# Fitting an antibody to an acidic patch on a CHRD domain

How does an antibody grip a surface crowded with negative charge? This site, on a CHRD domain-containing protein from Streptomyces, mixes acidic loops with short strands bearing small and nonpolar side chains. Carboxylates give up their water reluctantly, so a binder must offer them partners while covering the greasier ground nearby.

The target sequence: MPDRKDFDTGPIVFGDGVAAGGNAHLSVFSDGTYSMTGHFHASGLPSYDVSVVFIVADDEGRPISFGHTGRVHGTLEPGSRDHDFAGTENDPMIQQLWPTGFGDQGEWKANVNINIQEMIDAAKNDVSDAALVASVFV

The starting antibody Fv: VH: EVQLVQSGAEVKKPGESLKISCRGSGYESIFVYIGWVRQMPGKGLEWMGIINPYNSVTRYSPSFQGQVTISADKSINTAYLQWSSLKASDTAMYYCARGVSLGDFTNVKYSYWGQGTLVTVSS VL: DIQMTQSPSSLSASVGDRVTITCRASQSISNYLNWYQQKPGKTPKLLIYAASKLKSGVPSRFSGSGSGTDFTLTISSLQPEDFATYYCQQTYDGGNYSFGQGTKVEIK

In silico complex, binder last:
Amino acid sequence: MPDRKDFDTGPIVFGDGVAAGGNAHLSVFSDGTYSMTGHFHASGLPSYDVSVVFIVADDEGRPISFGHTGRVHGTLEPGSRDHDFAGTENDPMIQQLWPTGFGDQGEWKANVNINIQEMIDAAKNDVSDAALVASVFV
Amino acid sequence: EVQLVQSGAEVKKPGESLKISCRGSGYESIFVYIGWVRQMPGKGLEWMGIINPYNSVTRYSPSFQGQVTISADKSINTAYLQWSSLKASDTAMYYCARGVSLGDFTNVKYSYWGQGTLVTVSS
Amino acid sequence: DIQMTQSPSSLSASVGDRVTITCRASQSISNYLNWYQQKPGKTPKLLIYAASKLKSGVPSRFSGSGSGTDFTLTISSLQPEDFATYYCQQTYDGGNYSFGQGTKVEIK
């Protein structure tokens, strides 16, 4: 059985009158497998594209980002108020970083109407000679 | 692999200045922090302060604020601890330690440690 | 300042014994508590972070628990290589990551 580490947002709350929320969970495994699950919901009139990013690193500080975006529809737009997601993928960099403690560091961020790449690019602003590695669910 | 190599042991007199170093290898980014820890002979660990070598932002323990200077030169992956005027009470082992935080000085944990620099201050 | 107090100051135990060390904070620090091991003549080593999370590569006989003000490090079955001094450290106050005074563990 591969080793695993888990990260969870708990309830996601946006400020400034944004009537949307959700939650997300990331699991990473020593064989390079990762899975992300979650749920977004709109409760008011506007629709939103909701994005979540987990940033996970090893003990050397080498990060991998894991992100998902989904649209939730408010009253003024046809479509579902709910967006559920679940996926399992493999990234061999997870396995490569596991011996140096990948998963000992972890954080998440969420926003509306900002895409995953913009959120990742903000996190990469001060990248040194070592590359930030990004993984994104499609 | 991260390694932290500290400068060699020092024997000094009270009133002399001193700058000791901690040279690191490994990934450099805004997420990496270097802390300094004092251990007086036969005593426990004392946190002195911390620096982000990438942007040189520092924080000091209240007990060491104004007593030492923590600095870094990111071009050579080196952090420094220095005194302008040593006291006999500065006799101790000094460790540097490297940690990672994705949340700006919060919750830094020291995963890698230097070998220590013994500083002896006596007349 | 957040004062960290460890108990006991020292203890002796036999190989195979369950060992418990406590750490008390002078105010709530949530789970921002690390445990370090320092063997005689060696540099400190991180064992536990966030009160209960085991650092990669640390044997599973080590565990941590607690939240708020009271924290515990447990060694489920003491081994000869566990002879060391153990320190807790709070990281709640980003301007003063204070350590506990240490607990020396001796193997009989």

Every structure here is a model, and every effect on binding is a computed judgment of the predicted interface, not a measurement. H: and L: mark the antibody's heavy and light chains, and unprefixed residues belong to the target. Numbering runs sequentially along each chain. In each round, a script applies changes to the running best, initially the starting Fv.

## Round 1: H:E28K, H:S101G and H:T106A

What happens when three loop residues with no steady target contact change together? The variant comes out far behind in the prediction and is dropped. It has no convincing binding pose. Lost contacts cannot explain this, though glycine may loosen the third heavy-chain loop, CDR-H3.

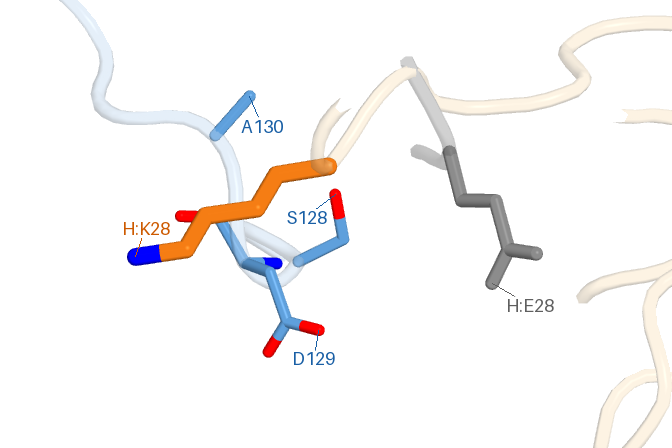
H:E28K, laid onto the earlier pose near S128, D129 and A130, with the old side chain gray, the new one orange and target residues blue. These views use one predicted model apiece and draw its polar contacts as dashes; the discussion ignores those that don't recur across predictions.

## Round 2: H:Y27Q and L:S56D

H:Y27 lies against E60 through P63, and L:S56 hydrogen-bonds to D104. How much do they matter? The prediction is essentially level, and the starting design stays. Glutamine only grazes E60 and R62, while the aspartate puts a like charge beside D104. Neither original contact appears essential.

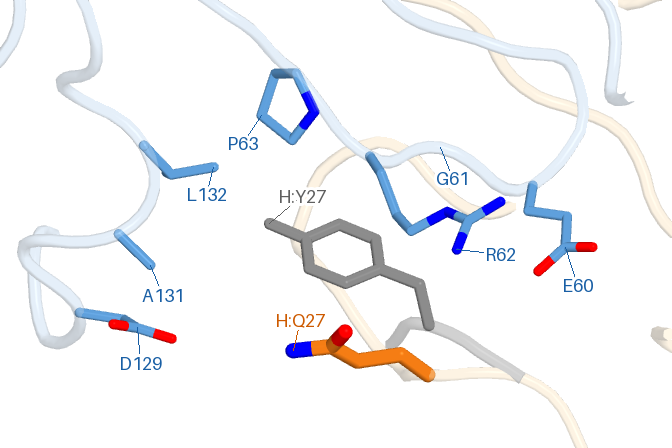
H:Y27Q beside E60, G61, R62 and P63.

## Round 3: H:I30V, H:F31S and H:Y112D

H:I30 has no steady contact, H:F31 rests on P63, and H:Y112 covers D59 and E60. How do smaller residues fare? They are expected to reduce affinity sharply, and are discarded. No reliable pose emerges. Two aromatic surfaces vanish, and the new aspartate may repel the acidic loop.

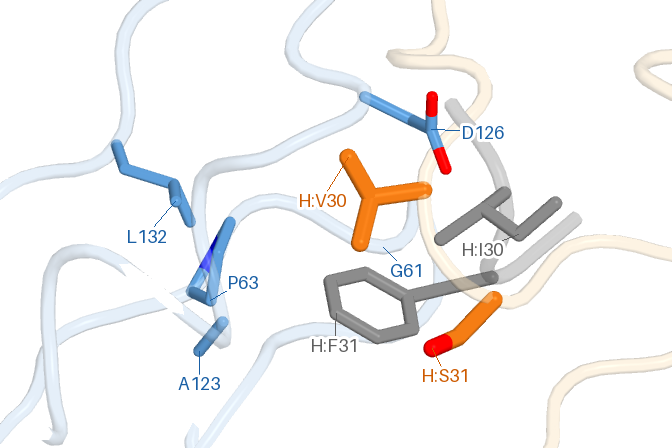
H:F31S and H:I30V, laid onto the earlier pose near G61, P63 and A123.

## Round 4: H:Y27L and H:R98Y

Here H:Y27 changes alongside H:R98, which leans on E60 and hydrogen-bonds to its backbone. What do leucine and tyrosine do? The pair falls far behind in the prediction and is not kept. The model cannot place it confidently. Since H:27 has tolerated glutamine, a bulky tyrosine at H:98 is the likelier culprit, though this is unproven.

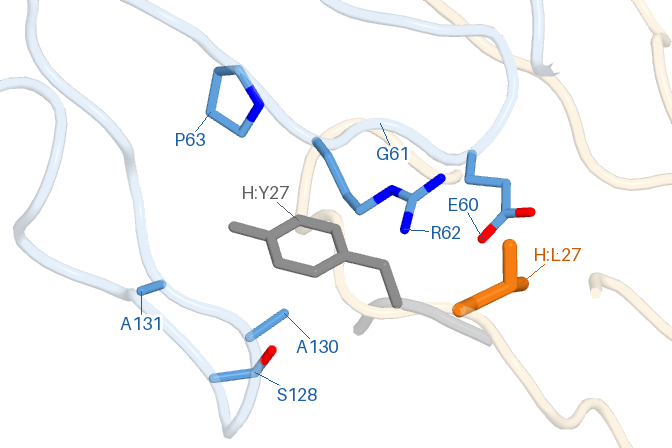
H:Y27L, laid onto the earlier pose beside E60 through P63.

## Round 5: H:F31Y and H:V108I

H:F31 touches P63, while H:V108 has no steady target partner. Does a little added size register? This variant comes out ahead in the prediction and becomes the running best. Tyrosine keeps a ring against the proline, and isoleucine still makes no steady contact, so the contacts leave the gain unexplained.

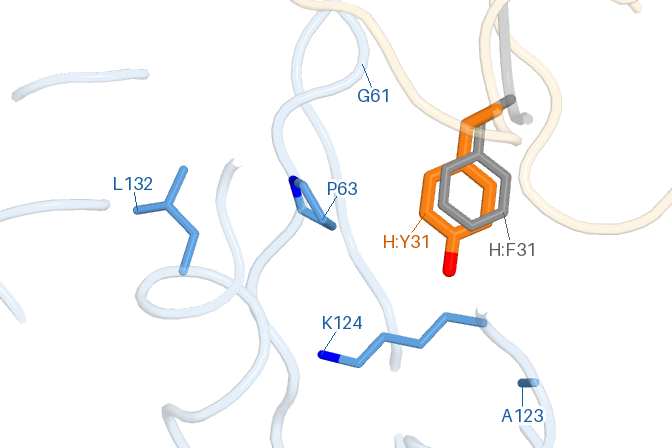
H:F31Y near G61, P63 and K124.

## Round 6: H:E28P, H:R98H and H:S111N

H:E28 makes no steady contact, H:R98 bonds to the E60 backbone, and H:S111 sits against D59. How does the acidic loop respond? The changes are expected to enhance affinity, and all three carry forward.

H:N111 now hydrogen-bonds to D59, a natural job for an amide. H:H98 still touches E60 without the backbone bond, and H:P28 has no steady contact. H:S29 gains G61 and H:V100 gains D59, although H:K109 loses its bond to the D104 backbone. The new bond and the removal of an acid may both help.

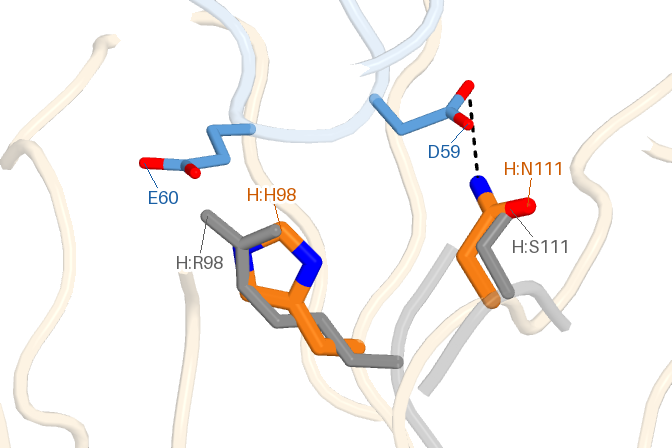
H:R98H and H:S111N beside D59 and E60.

## Round 7: H:S29N, H:K109Y and H:Y112L

In the running best, H:S29 bonds to the G61 backbone, H:K109 forms salt bridges with D59 and D104, and H:Y112 covers D59 and E60. Are they replaceable? Predicted affinity drops steeply, so the changes go. The pose becomes uncertain, plausibly because tyrosine cannot offset two carboxylates as lysine does.

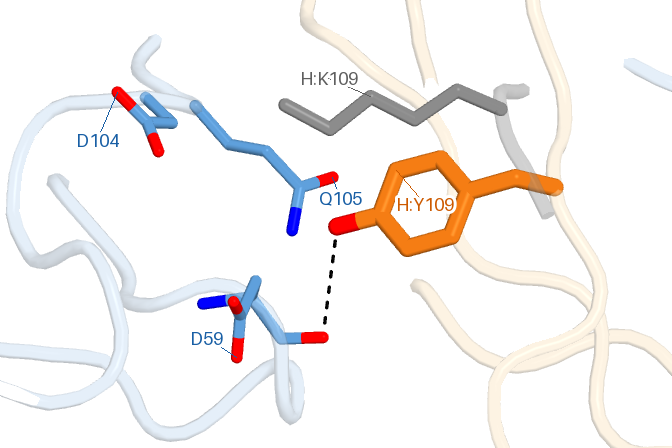
H:K109Y near D59, D104 and Q105.

## Round 8: H:Y27N, H:N55S and H:N111F

H:Y27 lies along G61 through P63, H:N55 has no steady partner, and H:N111 bonds to D59. What follows from swapping them? The prediction puts the variant far behind, and it is set aside. The pose shifts: H:S55 reaches V127, but H:N27 and H:F111 lack steady contacts, and H:K109 loses both salt bridges. A weakened hold on the acids probably contributes.

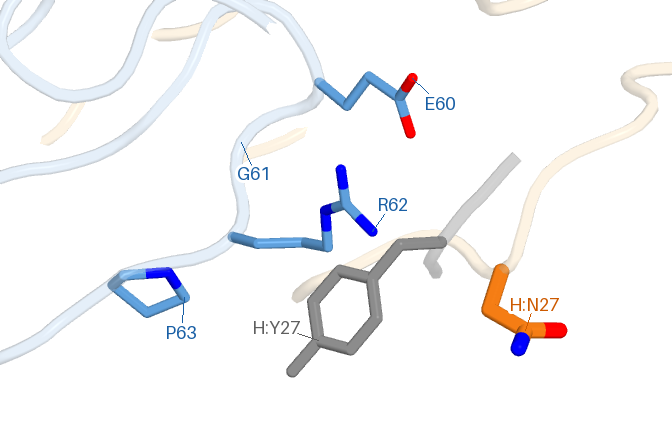
H:Y27N beside E60, G61, R62 and P63.

## Round 9: H:V32D, H:L102V and L:Y49H

H:V32 brushes E60 and G61, and L:Y49 hydrogen-bonds to D104. H:L102 spans two strand segments, I55 through A57 and Q105 through E107. How does this trio fare? A large loss of affinity is expected, and nothing is kept. No dependable pose remains. Valine may be too short for the strands, but the added acid and lost tyrosine are also suspects.

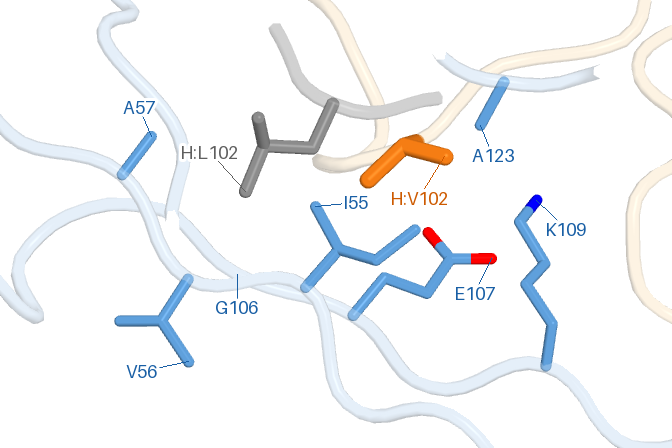
H:L102V near I55, V56, A57, G106 and E107.

## Round 10: H:Y27N, H:G103D and H:N111F

Again H:Y27, on G61 through P63, and H:N111, on D59, are replaced. What if H:G103, now without steady contact, changes too? The combination lands far behind in the prediction and is dropped.

In a shifted pose, H:N27 has no steady contact, and H:F111 touches D59 and D104 but cannot hydrogen-bond through its ring. H:D103 forms a salt bridge with the target's K109 yet crowds the like-charged E107. The changes shared with round 8 may explain both losses.

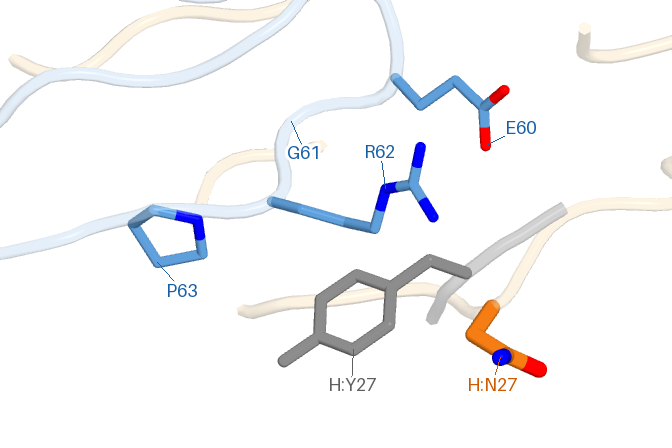
H:Y27N near the E60 to P63 stretch.

## Round 11: H:S29N, H:I30A and H:H98R

H:S29 bonds to G61, H:I30 now touches K124, and H:H98 rests on E60. What does arginine's return bring in this company? The variant is expected to reduce affinity greatly and is discarded. Arginine regains the E60 backbone bond, H:N29 keeps the G61 bond, and H:A30 touches V127 instead of K124. However, H:Y27 leaves G61 and P63, and H:V100 leaves D59. Hydrogen bonds apparently do not compensate for the lost packing.

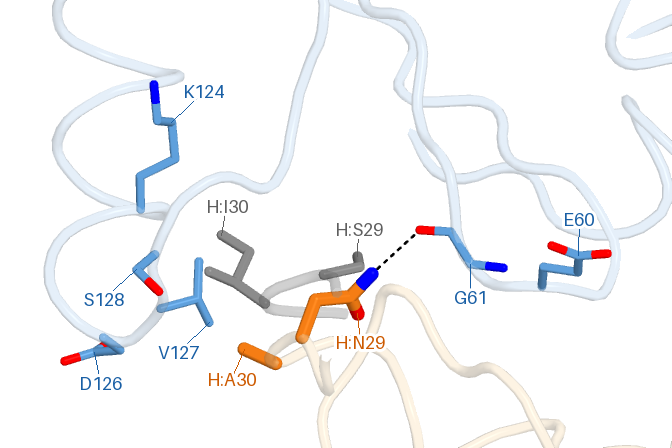
H:S29N and H:I30A near E60, G61, K124 and V127.

## Round 12: H:Y27Q, H:L102K and H:D104V

H:Y27 covers G61 through P63, H:L102 spans the strands, and H:D104 has no steady contact. Does more positive charge suit this site? The design trails far behind in the prediction and goes no further. The model finds no settled pose, perhaps because lysine brings a charge onto the nonpolar patch around I55 and A57.

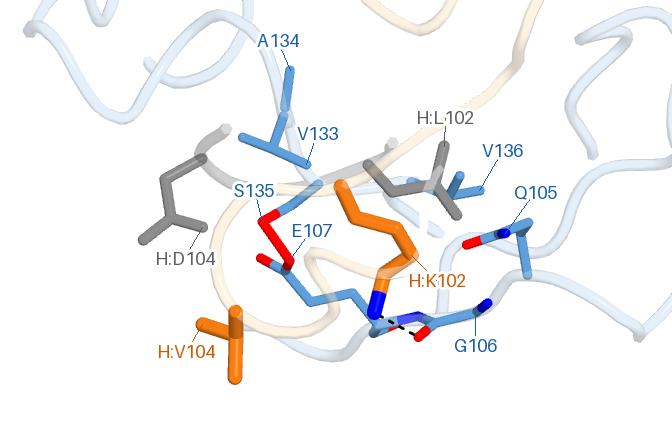
H:L102K and H:D104V near Q105, G106 and E107.

## Round 13: H:N55V and H:L102V

What if the strand-spanning H:L102 changes with only H:N55, which lacks a steady partner? Expected affinity falls sharply, and the running best stands. Again there is no trustworthy pose. All three variants replacing H:L102 share this result, suggesting that its length and nonpolar tip matter, though it never changes alone.

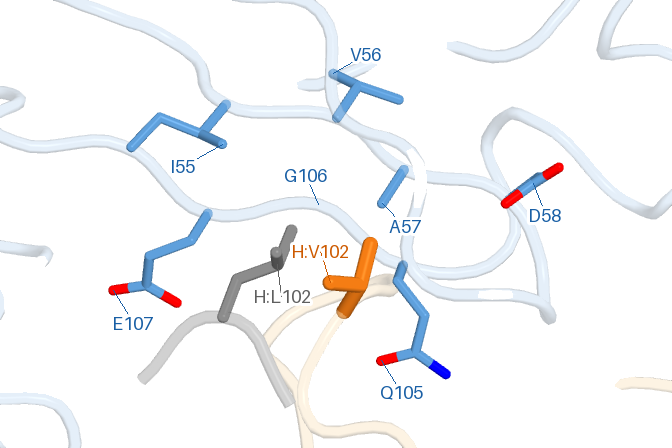
H:L102V, laid onto the earlier pose near I55 through A57 and Q105 through E107.

## Round 14: H:I30T, H:Y33W and H:N107R

H:I30 touches K124, while H:Y33 and H:N107 make no steady contact. What comes of changing these outlying positions? The variant comes out ahead in the prediction and takes over as the running best.

The pose shifts. H:T30 stays on K124, H:W33 and H:Y31 reach V127, and H:R107 lies against Q105. H:P28 picks up G61 and R62 as H:Y27 leaves that stretch. Covering the nonpolar V127 with rings is a plausible benefit, but no change is isolated.

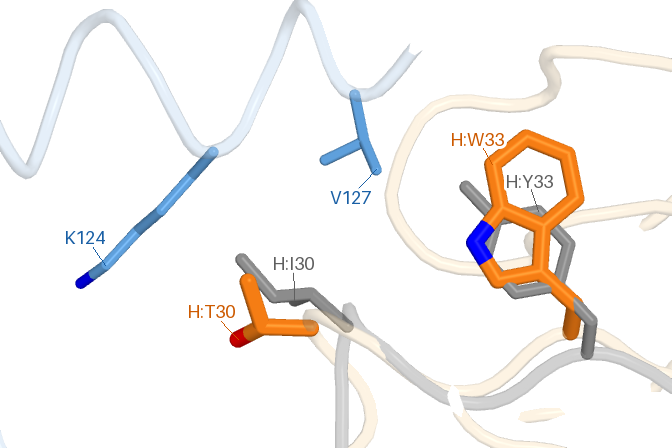
H:I30T and H:Y33W near K124 and V127.

## Round 15: H:Y54L, H:N55R and H:F105L

H:Y54 rests on K124, H:N55 skims K124, N125 and V127, and H:F105 touches S128. How do two leucines and an arginine compare? They come out behind in the prediction and are not adopted. H:R55 meets V127 and H:N111 touches D59, but neither leucine holds a contact. H:T30 also loses K124, and H:Y31 loses I55 and V127. The rings probably provide reach that leucine lacks.

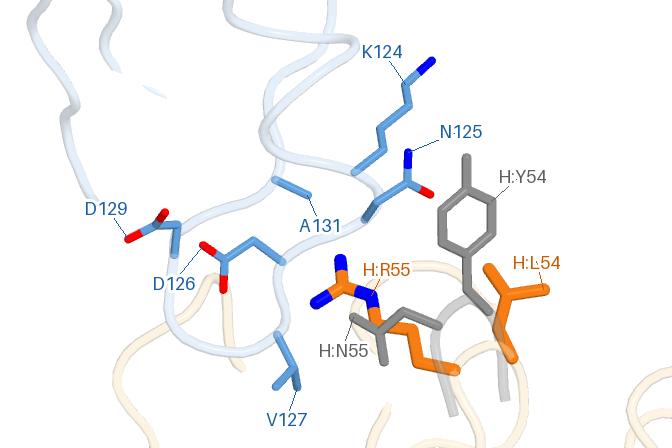
H:N55R and H:Y54L near K124, N125, V127 and D129.

## The overall best

The round 14 design finishes far ahead of the start in the prediction, with a moderately confident interface. It carries H:E28P, H:I30T, H:F31Y, H:Y33W, H:R98H, H:N107R, H:V108I and H:S111N.

Its sequence: VH: EVQLVQSGAEVKKPGESLKISCRGSGYPSTYVWIGWVRQMPGKGLEWMGIINPYNSVTRYSPSFQGQVTISADKSINTAYLQWSSLKASDTAMYYCAHGVSLGDFTRIKYNYWGQGTLVTVSS VL: DIQMTQSPSSLSASVGDRVTITCRASQSISNYLNWYQQKPGKTPKLLIYAASKLKSGVPSRFSGSGSGTDFTLTISSLQPEDFATYYCQQTYDGGNYSFGQGTKVEIK

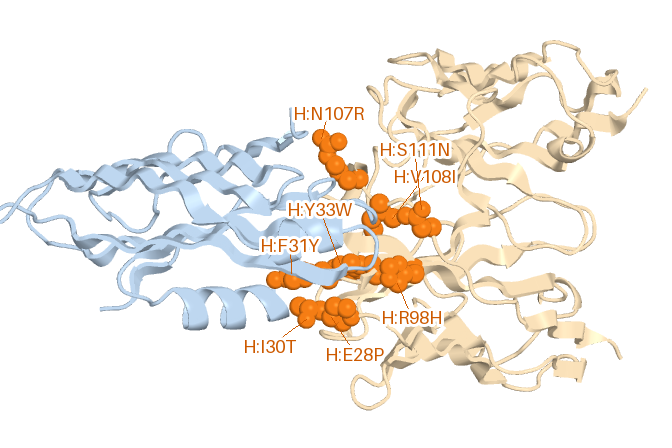
The final complex, with the target pale blue, the binder pale orange and side chains that differ from the start as orange spheres.

## What this target wants

The predictions favor leucine at H:102, reaching across the strands at I55 through A57 and Q105 through E107. Around it, they favor partners for the acids: H:K109 for D59 and D104, H:H98 and H:Y112 for E60, L:Y49 for D104, and H:R59 for D129. Aromatic rings at H:31, H:33, H:54 and H:105 cover P63, V127, K124 and S128.

Because changes come in groups, the cautions are inferences. The predictions argue against shortening or charging H:102, removing the charge at H:109, placing bulky aromatics at H:98 or H:111, and trimming the contacting rings at H:31, H:54, H:105 or H:112. New heavy-chain acids near the target's carboxylates also look risky, although the light chain tolerates one at L:56.